User: A lone tryptophan sits among glutamates and arginines at this site on an Actinomycetes acyl-CoA thioesterase. The binder is an antibody Fv, numbered sequentially along each chain.

Target: MEWIDTDAAGIYHNTTVVRFAEAAEAELMRRYDIPGYFPVAPRVRYEVEFEASIRFGEEVETRVELIRLGRSSMTFGFEVWRSTEDGKPDRRAARGSYVTVHVPDKETGGSAPWPAAWRAALDAAGAAGRAEPDGASAH

Starting binder: VH: QVQLVQSGAEVKKPGSSVKVSCKASGYSSDFYYINWVRQAPGQGLEWMGRVLLYNGATDYAEKFKKRVTITADKSTSTAYMELSSLRSEDTAVYYCARQLKFEGYLDYWGQGTLVTVSS VL: EIVLTQSPDFQSVTPKEKVTITCSANSALNSVYWYQQKPDQSPKLWVHGNGKLASGVPSRFSGSGSGTDFTLTINSLEAEDAATYYCHHDSETSTTFGGGTKVEIK

In silico complex, binder last:
């Protein structure tokens, strides 16, 4: 945990929860062997609901899940939990979601489908919850 | 289009049980709760409990904890609410409502299921 | 246990006038959500947390408040706004609603 993210009263800044979520996202992408993800995946929308403050020195647990894998975007959900007693998270400090978009070349801008290999790795691992089932479809 | 469709109205005798279904469609993931909220005639909204479709985890209102069972069938995107030991006071419209796991609000609601408990 | 107390229970208001509905919590909350329900219909999400209006909600509606006191305001009441409004808070393991406020056209 980075100390630079607290204010003078020892309360973490609102932007610190974004860093917590992205750290957990980075671990997810490393786990599924998706190198080079972050430089091509700008964050385009965050929605965060703050429910309690996080004080300097408190332990946090960040839970991140890929909740939607789109053609050129991903939506992540997250929760940040803090400990209020001996190491067990018992208070949700924040919850929210955010969206990343595949922009393979920042200079030209514009979105593109995620690489097929990345989609295959994420699908095989079940990283996103299941897309809506369509098993009775004639397709 | 996200849609929640509930099973039809029921008439029940005191002491029996009722099971109401709620089928969700138009979703791209399983990371949502189906909440059950009832409304007696002329009364307000009363939360009963919810189930997370992804893993079947439940939360129950203390008032209903001993009489209600909420389940989910992930393969059909359907939640069920079963209320046992029915009394006349259980006469109400029973709603299901979706809550995305990482949001606090109930964004889509079913049409409601009238359950009438009478001798 | 979070308890939400809405006030007033009932309001009859002349068209074009301002409507104020309050929701008071028994402990501090960051936000509440609001729902509109018309007779014989399901409730509809009306206001997100932090005062964001749900899709299709007219701009004459606003939600505000923090701590223990929250307000839904209709700046200039229209006939289609006659309905019952509920506040709502969601916690880690439970959810709760206020008792509702019925708004009628005088």
């Amino acid at each position: 945990m980075e100390w630079i993210d607290t204010d003078a009263a020892g309360i973490y800044h609102n932007t610190t929860v974004v860093r917590f979520a992205e750290a957990a996202e980075a671990e997810l992408m490393r786990r599924y062997d998706i190198p080079g993800y972050f430089p091509v995946a700008p964050r385009v929308r965050y929605e965060v609901e703050f429910e309690a403050s996080i004080r300097f020195g408190e332990e946090v647990e960040t839970r991140v899940e890929l909740i939607r894998l789109g053609r050129s975007s991903m939506t992540f959900g997250f929760e940040v939990w803090r400990s209020t007693e001996d190491g067990k998270p018992d208070r949700r400090a924040a919850r929210g979601s955010y969206v990343t978009v595949h922009v393979p070349d920042k200079e030209t801008g514009g979105s593109a489908p995620w690489p097929a290999a990345w989609r295959a790795a994420l699908d095989a691992a079940g990283a996103a919850g299941r897309a809506e089932p369509d098993g009775a479809s004639a397709h | 289009q996200v849609q929640l469709v509930q099973s039809g109205a029921e008439v029940k005798k005191p002491g029996s049980s009722v099971k109401v279904s709620c089928k969700a469609s138009g979703y791209s993931s399983d990371f949502y709760y189906i909440n059950w909220v009832r409304q007696a005639p002329g009364q307000g909204l009363e939360w009963m409990g919810r189930v997370l479709l992804y893993n079947g985890a439940t939360d129950y209102a203390e008032k209903f904890k001993k009489r209600v069972t909420i389940t989910a069938d992930k393969s059909t995107s359907t939640a069920y609410m079963e209320l046992s030991s029915l009394r006349s006071e259980d006469t109400a419209v029973y709603y299901c409502a979706r809550q995305l796991k990482f949001e606090g609000y109930l964004d889509y609601w079913g049409q409601g299921t009238l359950v009438t408990v009478s001798s | 246990e979070i308890v939400l107390t809405q006030s007033p229970d009932f309001q009859s208001v002349t068209p074009k006038e301002k409507v104020t509905i309050t929701c008071s919590a028994n402990s501090a909350l960051n936000s509440v959500y609001w729902y509109q329900q018309k007779p014989d219909q399901s409730p509809k999400l009306w206001v997100h947390g932090n005062g964001k209006l749900a899709s299709g909600v007219p701009s004459r509606f606003s939600g505000s408040g923090s701590g223990t006191d929250f307000t839904l305001t209709i700046n200039s009441l229209e006939a289609e706004d006659a309905a019952t409004y509920y506040c709502h808070h969601d916690s880690e393991t439970s959810t709760t609603f206020g008792g509702g406020t019925k708004v009628e056209i005088k």

Reply: All structures and binding effects here are computed estimates that only experiments could confirm.

User: Would you expect heavy-chain D30R+G104R with light-chain N30R to help this binder engage the target?

Reply: No, it should greatly hinder engagement. In the parent, light-chain N30 hydrogen-bonds to target F50's backbone, while the other two positions only graze the target. With three new arginines, no reliable complex emerges, and none can be blamed individually.

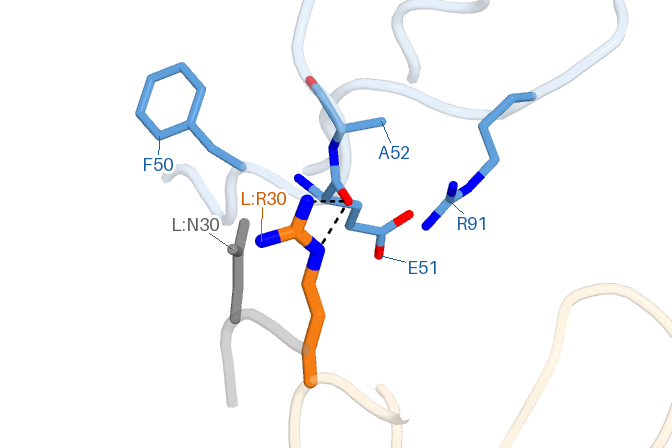
Light-chain N30R near target F50, E51, A52 and R91, with the old side chain gray, the new orange and the target blue. In every panel, a dashed line is a polar contact in that particular model; some don't hold up in repeat predictions, and the text doesn't count them.

User: Tell me whether light-chain S31Q affects binding.

Reply: It doesn't appear to in the predictions. Serine and glutamine both hydrogen-bond to target E49, so the parent stays.

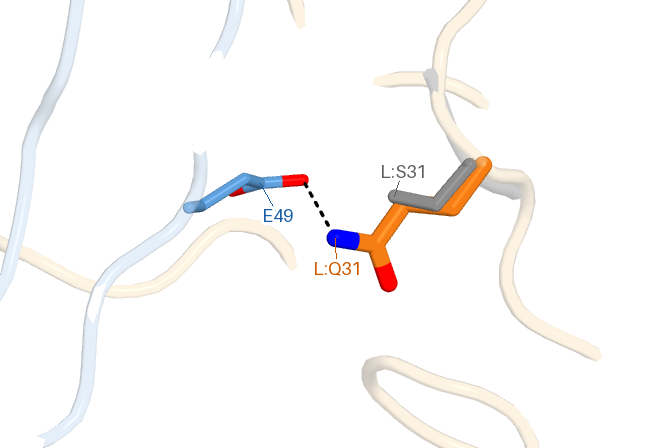
Light-chain S31Q beside target E49.

User: Explain what light-chain E92P does to binding.

Reply: It is predicted to impair binding severely, leaving no credible pose. The glutamate lies against target W81 and R92, forms a salt bridge with R91 and hydrogen-bonds to R92's backbone. Proline removes the charge and constrains the loop, and either could matter.

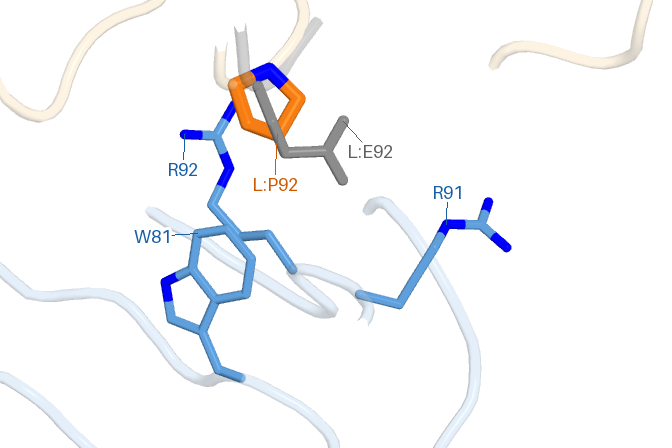
Light-chain E92P with target W81, R91 and R92.

User: Might the variant with heavy-chain L100I+E103F and light-chain S31Q bind more poorly?

Reply: No; it should bind far better, and becomes the parent. Heavy-chain E103 hydrogen-bonds to target R95 but crowds the like charge of E47. Phenylalanine instead covers target E47, E49, G96 and S97, while heavy-chain F102 and G104 gain backbone hydrogen bonds to G96 and E49. Light-chain Q31 now bonds to target F50's backbone, and heavy-chain position 100 makes no lasting contact. Trading repulsion for packing is the likeliest explanation, though E103F isn't isolated.

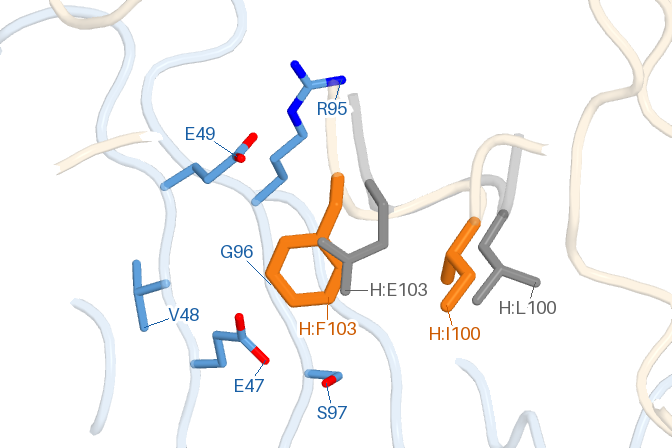
Heavy-chain E103F+L100I with target E47, E49, R95, G96 and S97.

User: Would you expect heavy-chain L53P to help?

Reply: Yes, it should help, and it carries forward. Neither side chain keeps contact with the target, though heavy-chain F31 now reaches target L66. Proline may steady CDR-H2, but the contacts don't establish that.

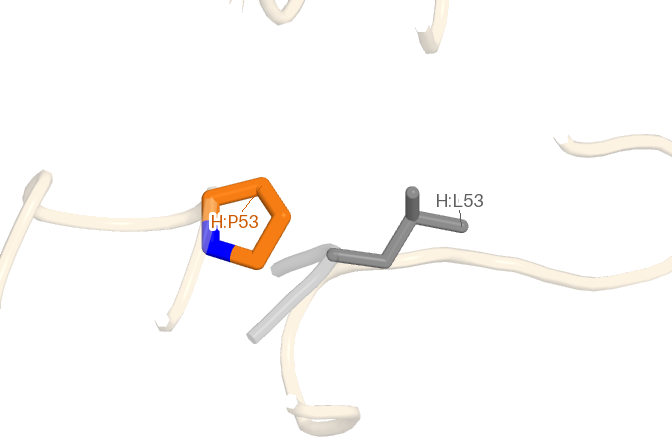
Heavy-chain L53P, with no target residue near enough to draw.

User: Does heavy-chain D30N affect binding?

Reply: Not appreciably, by prediction. Contact with target G129 gives way to a hydrogen bond with A131's backbone, apparently an even trade. The parent stands.

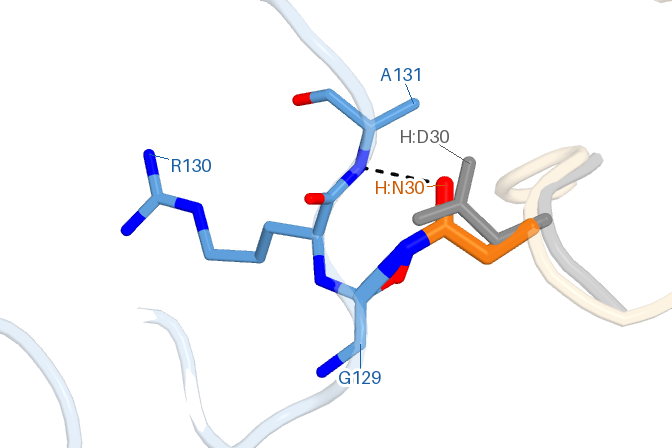
Heavy-chain D30N near target G129, R130 and A131.

User: What does heavy-chain Y54V+G104N with light-chain D90G do?

Reply: It should badly impair binding, and no dependable pose remains. In the parent, light-chain D90 forms a salt bridge with target R95, heavy-chain G104's backbone bonds to E49, and heavy-chain Y54 brushes R130. Losing the charge pair or crowding the glycine's space could each contribute.

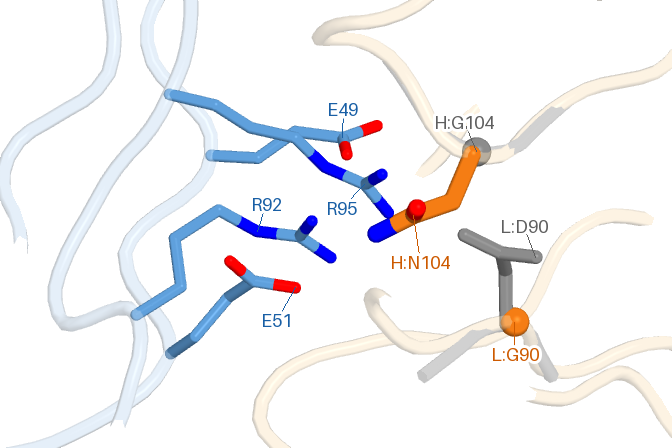
Light-chain D90G and heavy-chain G104N, overlaid on the parent's pose, near target E49, E51, R92 and R95.

User: Might heavy-chain S28G+F31S with light-chain N30D bind more poorly?

Reply: Yes, poorer binding is expected. Heavy-chain F31 spreads across target E65, L66, I67, G129 and R130, whereas serine only hydrogen-bonds to E65. Light-chain D30 keeps target F50 but loses E51, perhaps through repulsion. Heavy-chain S28G gives up only a glancing touch.

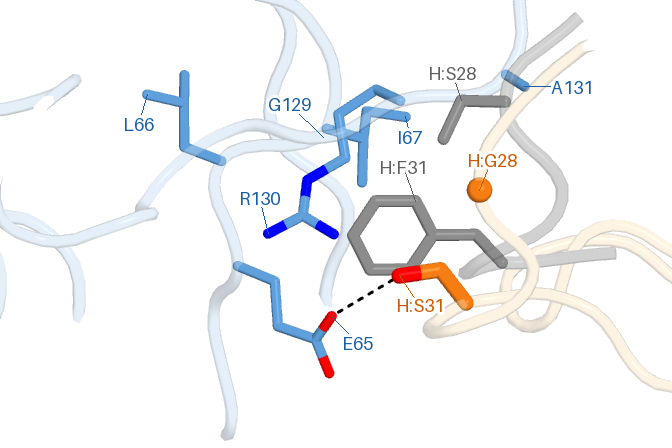
Heavy-chain F31S+S28G with target E65, L66, I67, G129 and R130.

User: Should heavy-chain F31Y+Y54R+F103L help engagement?

Reply: No, predicted engagement is about the same, so the parent stays. Heavy-chain Y31 still rests on target E65 and I67, adding a hydrogen bond to E65, and R54 reaches target A131. Heavy-chain L103 covers most of phenylalanine's patch. Similar bulk seems tolerated, although gains and losses could be cancelling.

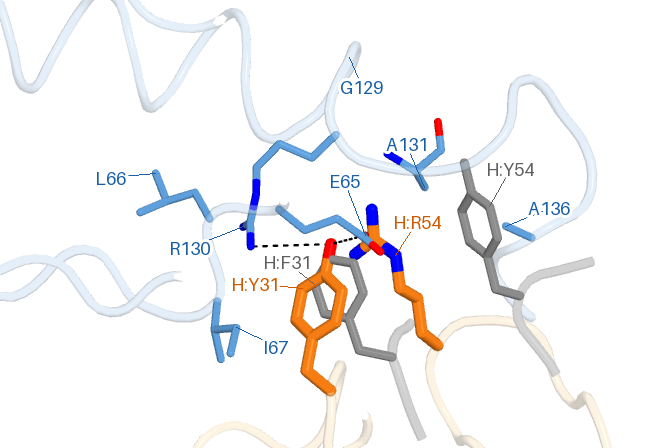
Heavy-chain F31Y+Y54R near target E65, I67, R130 and A131.

User: Tell me whether heavy-chain K101E affects binding.

Reply: It seems to: predicted binding weakens drastically, with no trustworthy pose. The lysine forms a salt bridge with target E65. Reversing its charge presumably replaces attraction with repulsion, with target E79 also nearby.

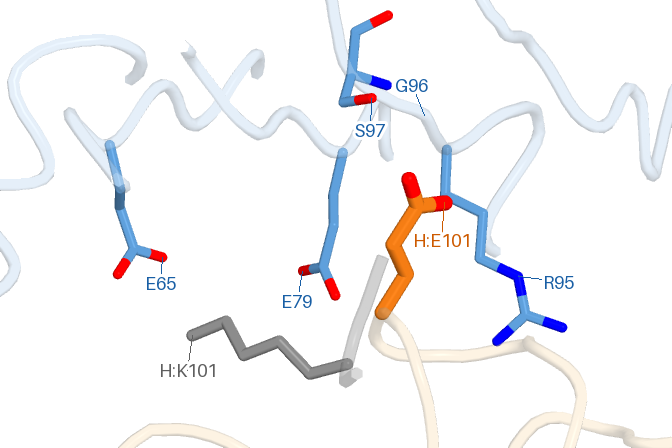
Heavy-chain K101E, overlaid on the parent's pose, near target E65, E79 and R95.

User: Explain what heavy-chain F103V does.

Reply: It greatly impairs modelled binding. The packing over target E47, E49, G96 and S97 disappears, leaving a backbone hydrogen bond to R95. Light-chain K52 also loses its salt bridge with target E47. Valine is hydrophobic but probably too short to span this patch as phenylalanine and leucine do.

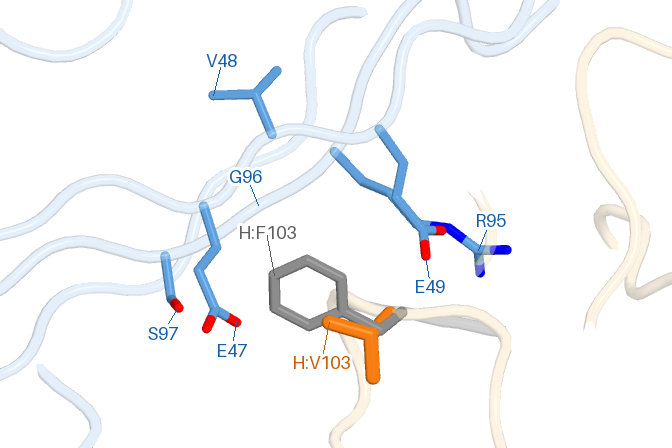
Heavy-chain F103V with target E47, E49, R95, G96 and S97.

User: Might heavy-chain I100D bind more poorly?

Reply: No; binding should be similar, and the parent remains. Isoleucine only skims target I67 and aspartate makes no persistent contact, so little seems to depend on this side chain.

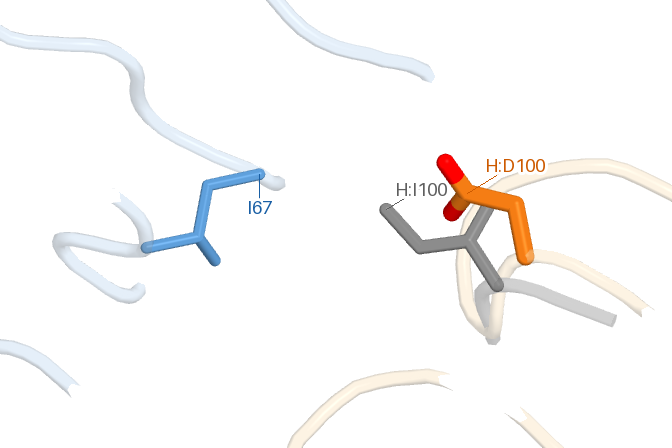
Heavy-chain I100D near target I67.

User: Would you expect heavy-chain K101S+Y105N with light-chain N30D to help?

Reply: No, it should hinder engagement greatly, and no convincing complex forms. Serine cannot replace the lysine's salt bridge with target E65, and light-chain D30 brings negative charge toward target E51. Heavy-chain Y105 only grazes target E49 in the parent. The lost lysine is a plausible cause, given K101E.

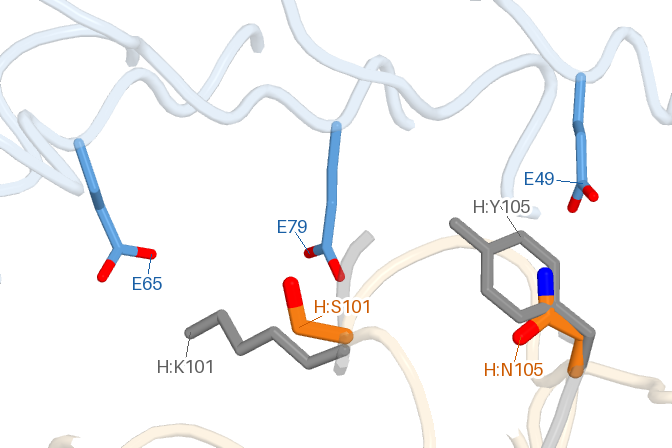
Heavy-chain K101S+Y105N, overlaid on the parent's pose, near target E49, E65 and E79.

User: Does heavy-chain F31D+F103S with light-chain Q31K affect binding?

Reply: It seems to: computed binding weakens sharply, and the pose shifts. Heavy-chain D31 pairs with target R130 but sits near E65's like charge, while S103 has only a backbone hydrogen bond to target R95. Light-chain K31 adds a salt bridge to target E49. The new charge pairs apparently cannot replace the packing of two rings.

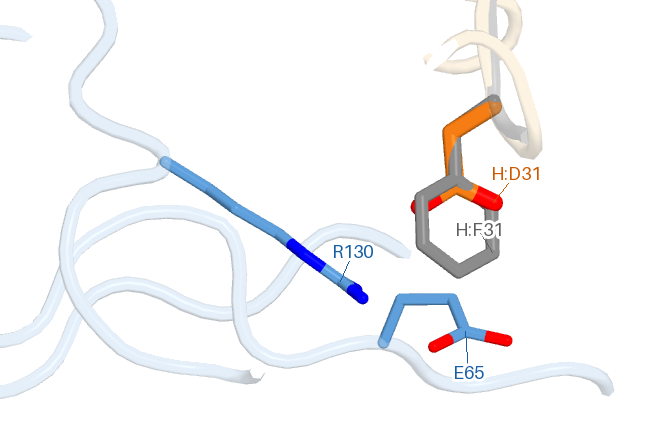
Heavy-chain F31D with target E65 and R130, the parent overlaid on the new pose.

User: What does heavy-chain F102Q+F103R with light-chain S91D do?

Reply: It should severely impair binding, leaving no reliable pose. In the parent, heavy-chain F102 nestles among target E65, I67, G77, F78, E79 and G96, with F103 covering the adjacent patch. Light-chain S91 merely brushes target R92. Flexible polar side chains probably fit these surfaces poorly, though the changes can't be separated.

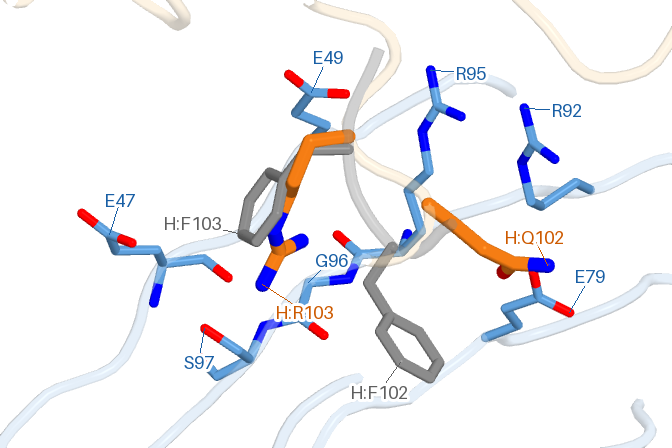
Heavy-chain F102Q+F103R, overlaid on the parent's pose, near target E47, E49, E79, G96 and S97.

User: Might heavy-chain S28T+L106F with light-chain S91R bind more poorly?

Reply: No; it should bind better, and it replaces the parent. Heavy-chain T28 loses serine's faint contact with target G129, and position 106 stays clear of the target. Light-chain R91 approaches the like charge of target R91. These contacts don't explain the gain.

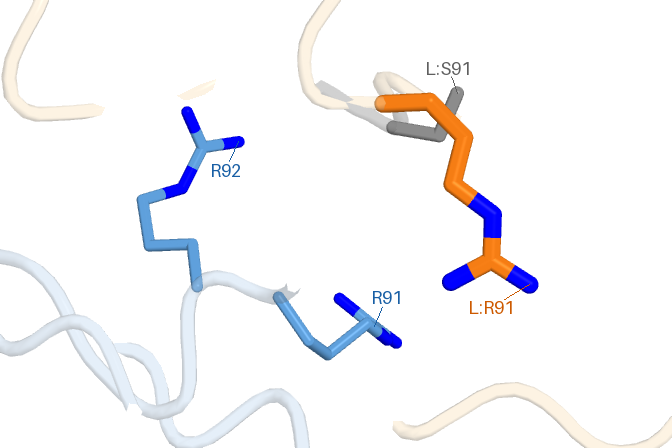
Light-chain S91R near target R91 and R92.

User: Which design is best overall?

Reply: That last one, predicted to bind far better than the start, with a confidently modelled interface. It carries heavy-chain S28T+L53P+L100I+E103F+L106F and light-chain S31Q+S91R.

Final binder: VH: QVQLVQSGAEVKKPGSSVKVSCKASGYTSDFYYINWVRQAPGQGLEWMGRVLPYNGATDYAEKFKKRVTITADKSTSTAYMELSSLRSEDTAVYYCARQIKFFGYFDYWGQGTLVTVSS VL: EIVLTQSPDFQSVTPKEKVTITCSANSALNQVYWYQQKPDQSPKLWVHGNGKLASGVPSRFSGSGSGTDFTLTINSLEAEDAATYYCHHDRETSTTFGGGTKVEIK

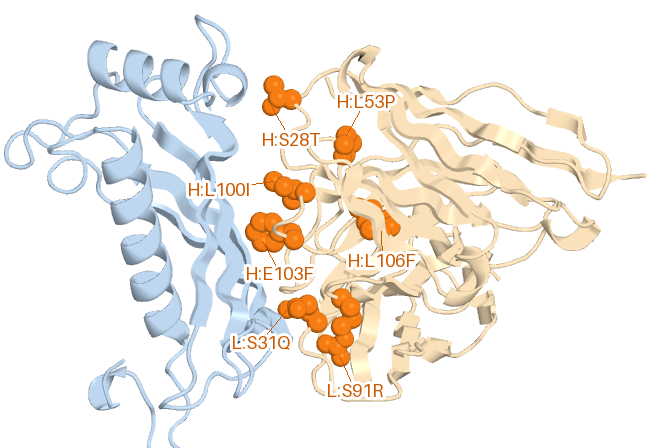
The final complex, target pale blue and binder pale orange, with changed side chains as orange spheres.

User: What does this target want from a binder?

Reply: The predictions favor large hydrophobic side chains lying across its strands, despite the site's many charges. Heavy-chain F102 fills the area around target I67, G77 and G96, and F103 spans E47, E49, G96 and S97. Heavy-chain position 31 appears to suit an aromatic ring against target E65 and I67.

Around that core, they favor matched charges: light-chain E92 with target R91, and light-chain D90 with target R95. Heavy-chain K101 also looks worth keeping, although its salt bridge with target E65 is not evident in the final model. Light-chain N30, Q31 and Y33 line target E49 to E51, and heavy-chain G104 bonds to E49 through its backbone.

They argue against short or charged side chains at heavy-chain 103, an acid at heavy-chain 101 and proline at light-chain 92. Replacing heavy-chain F102 or G104 also looks risky, though both are changed only in combinations.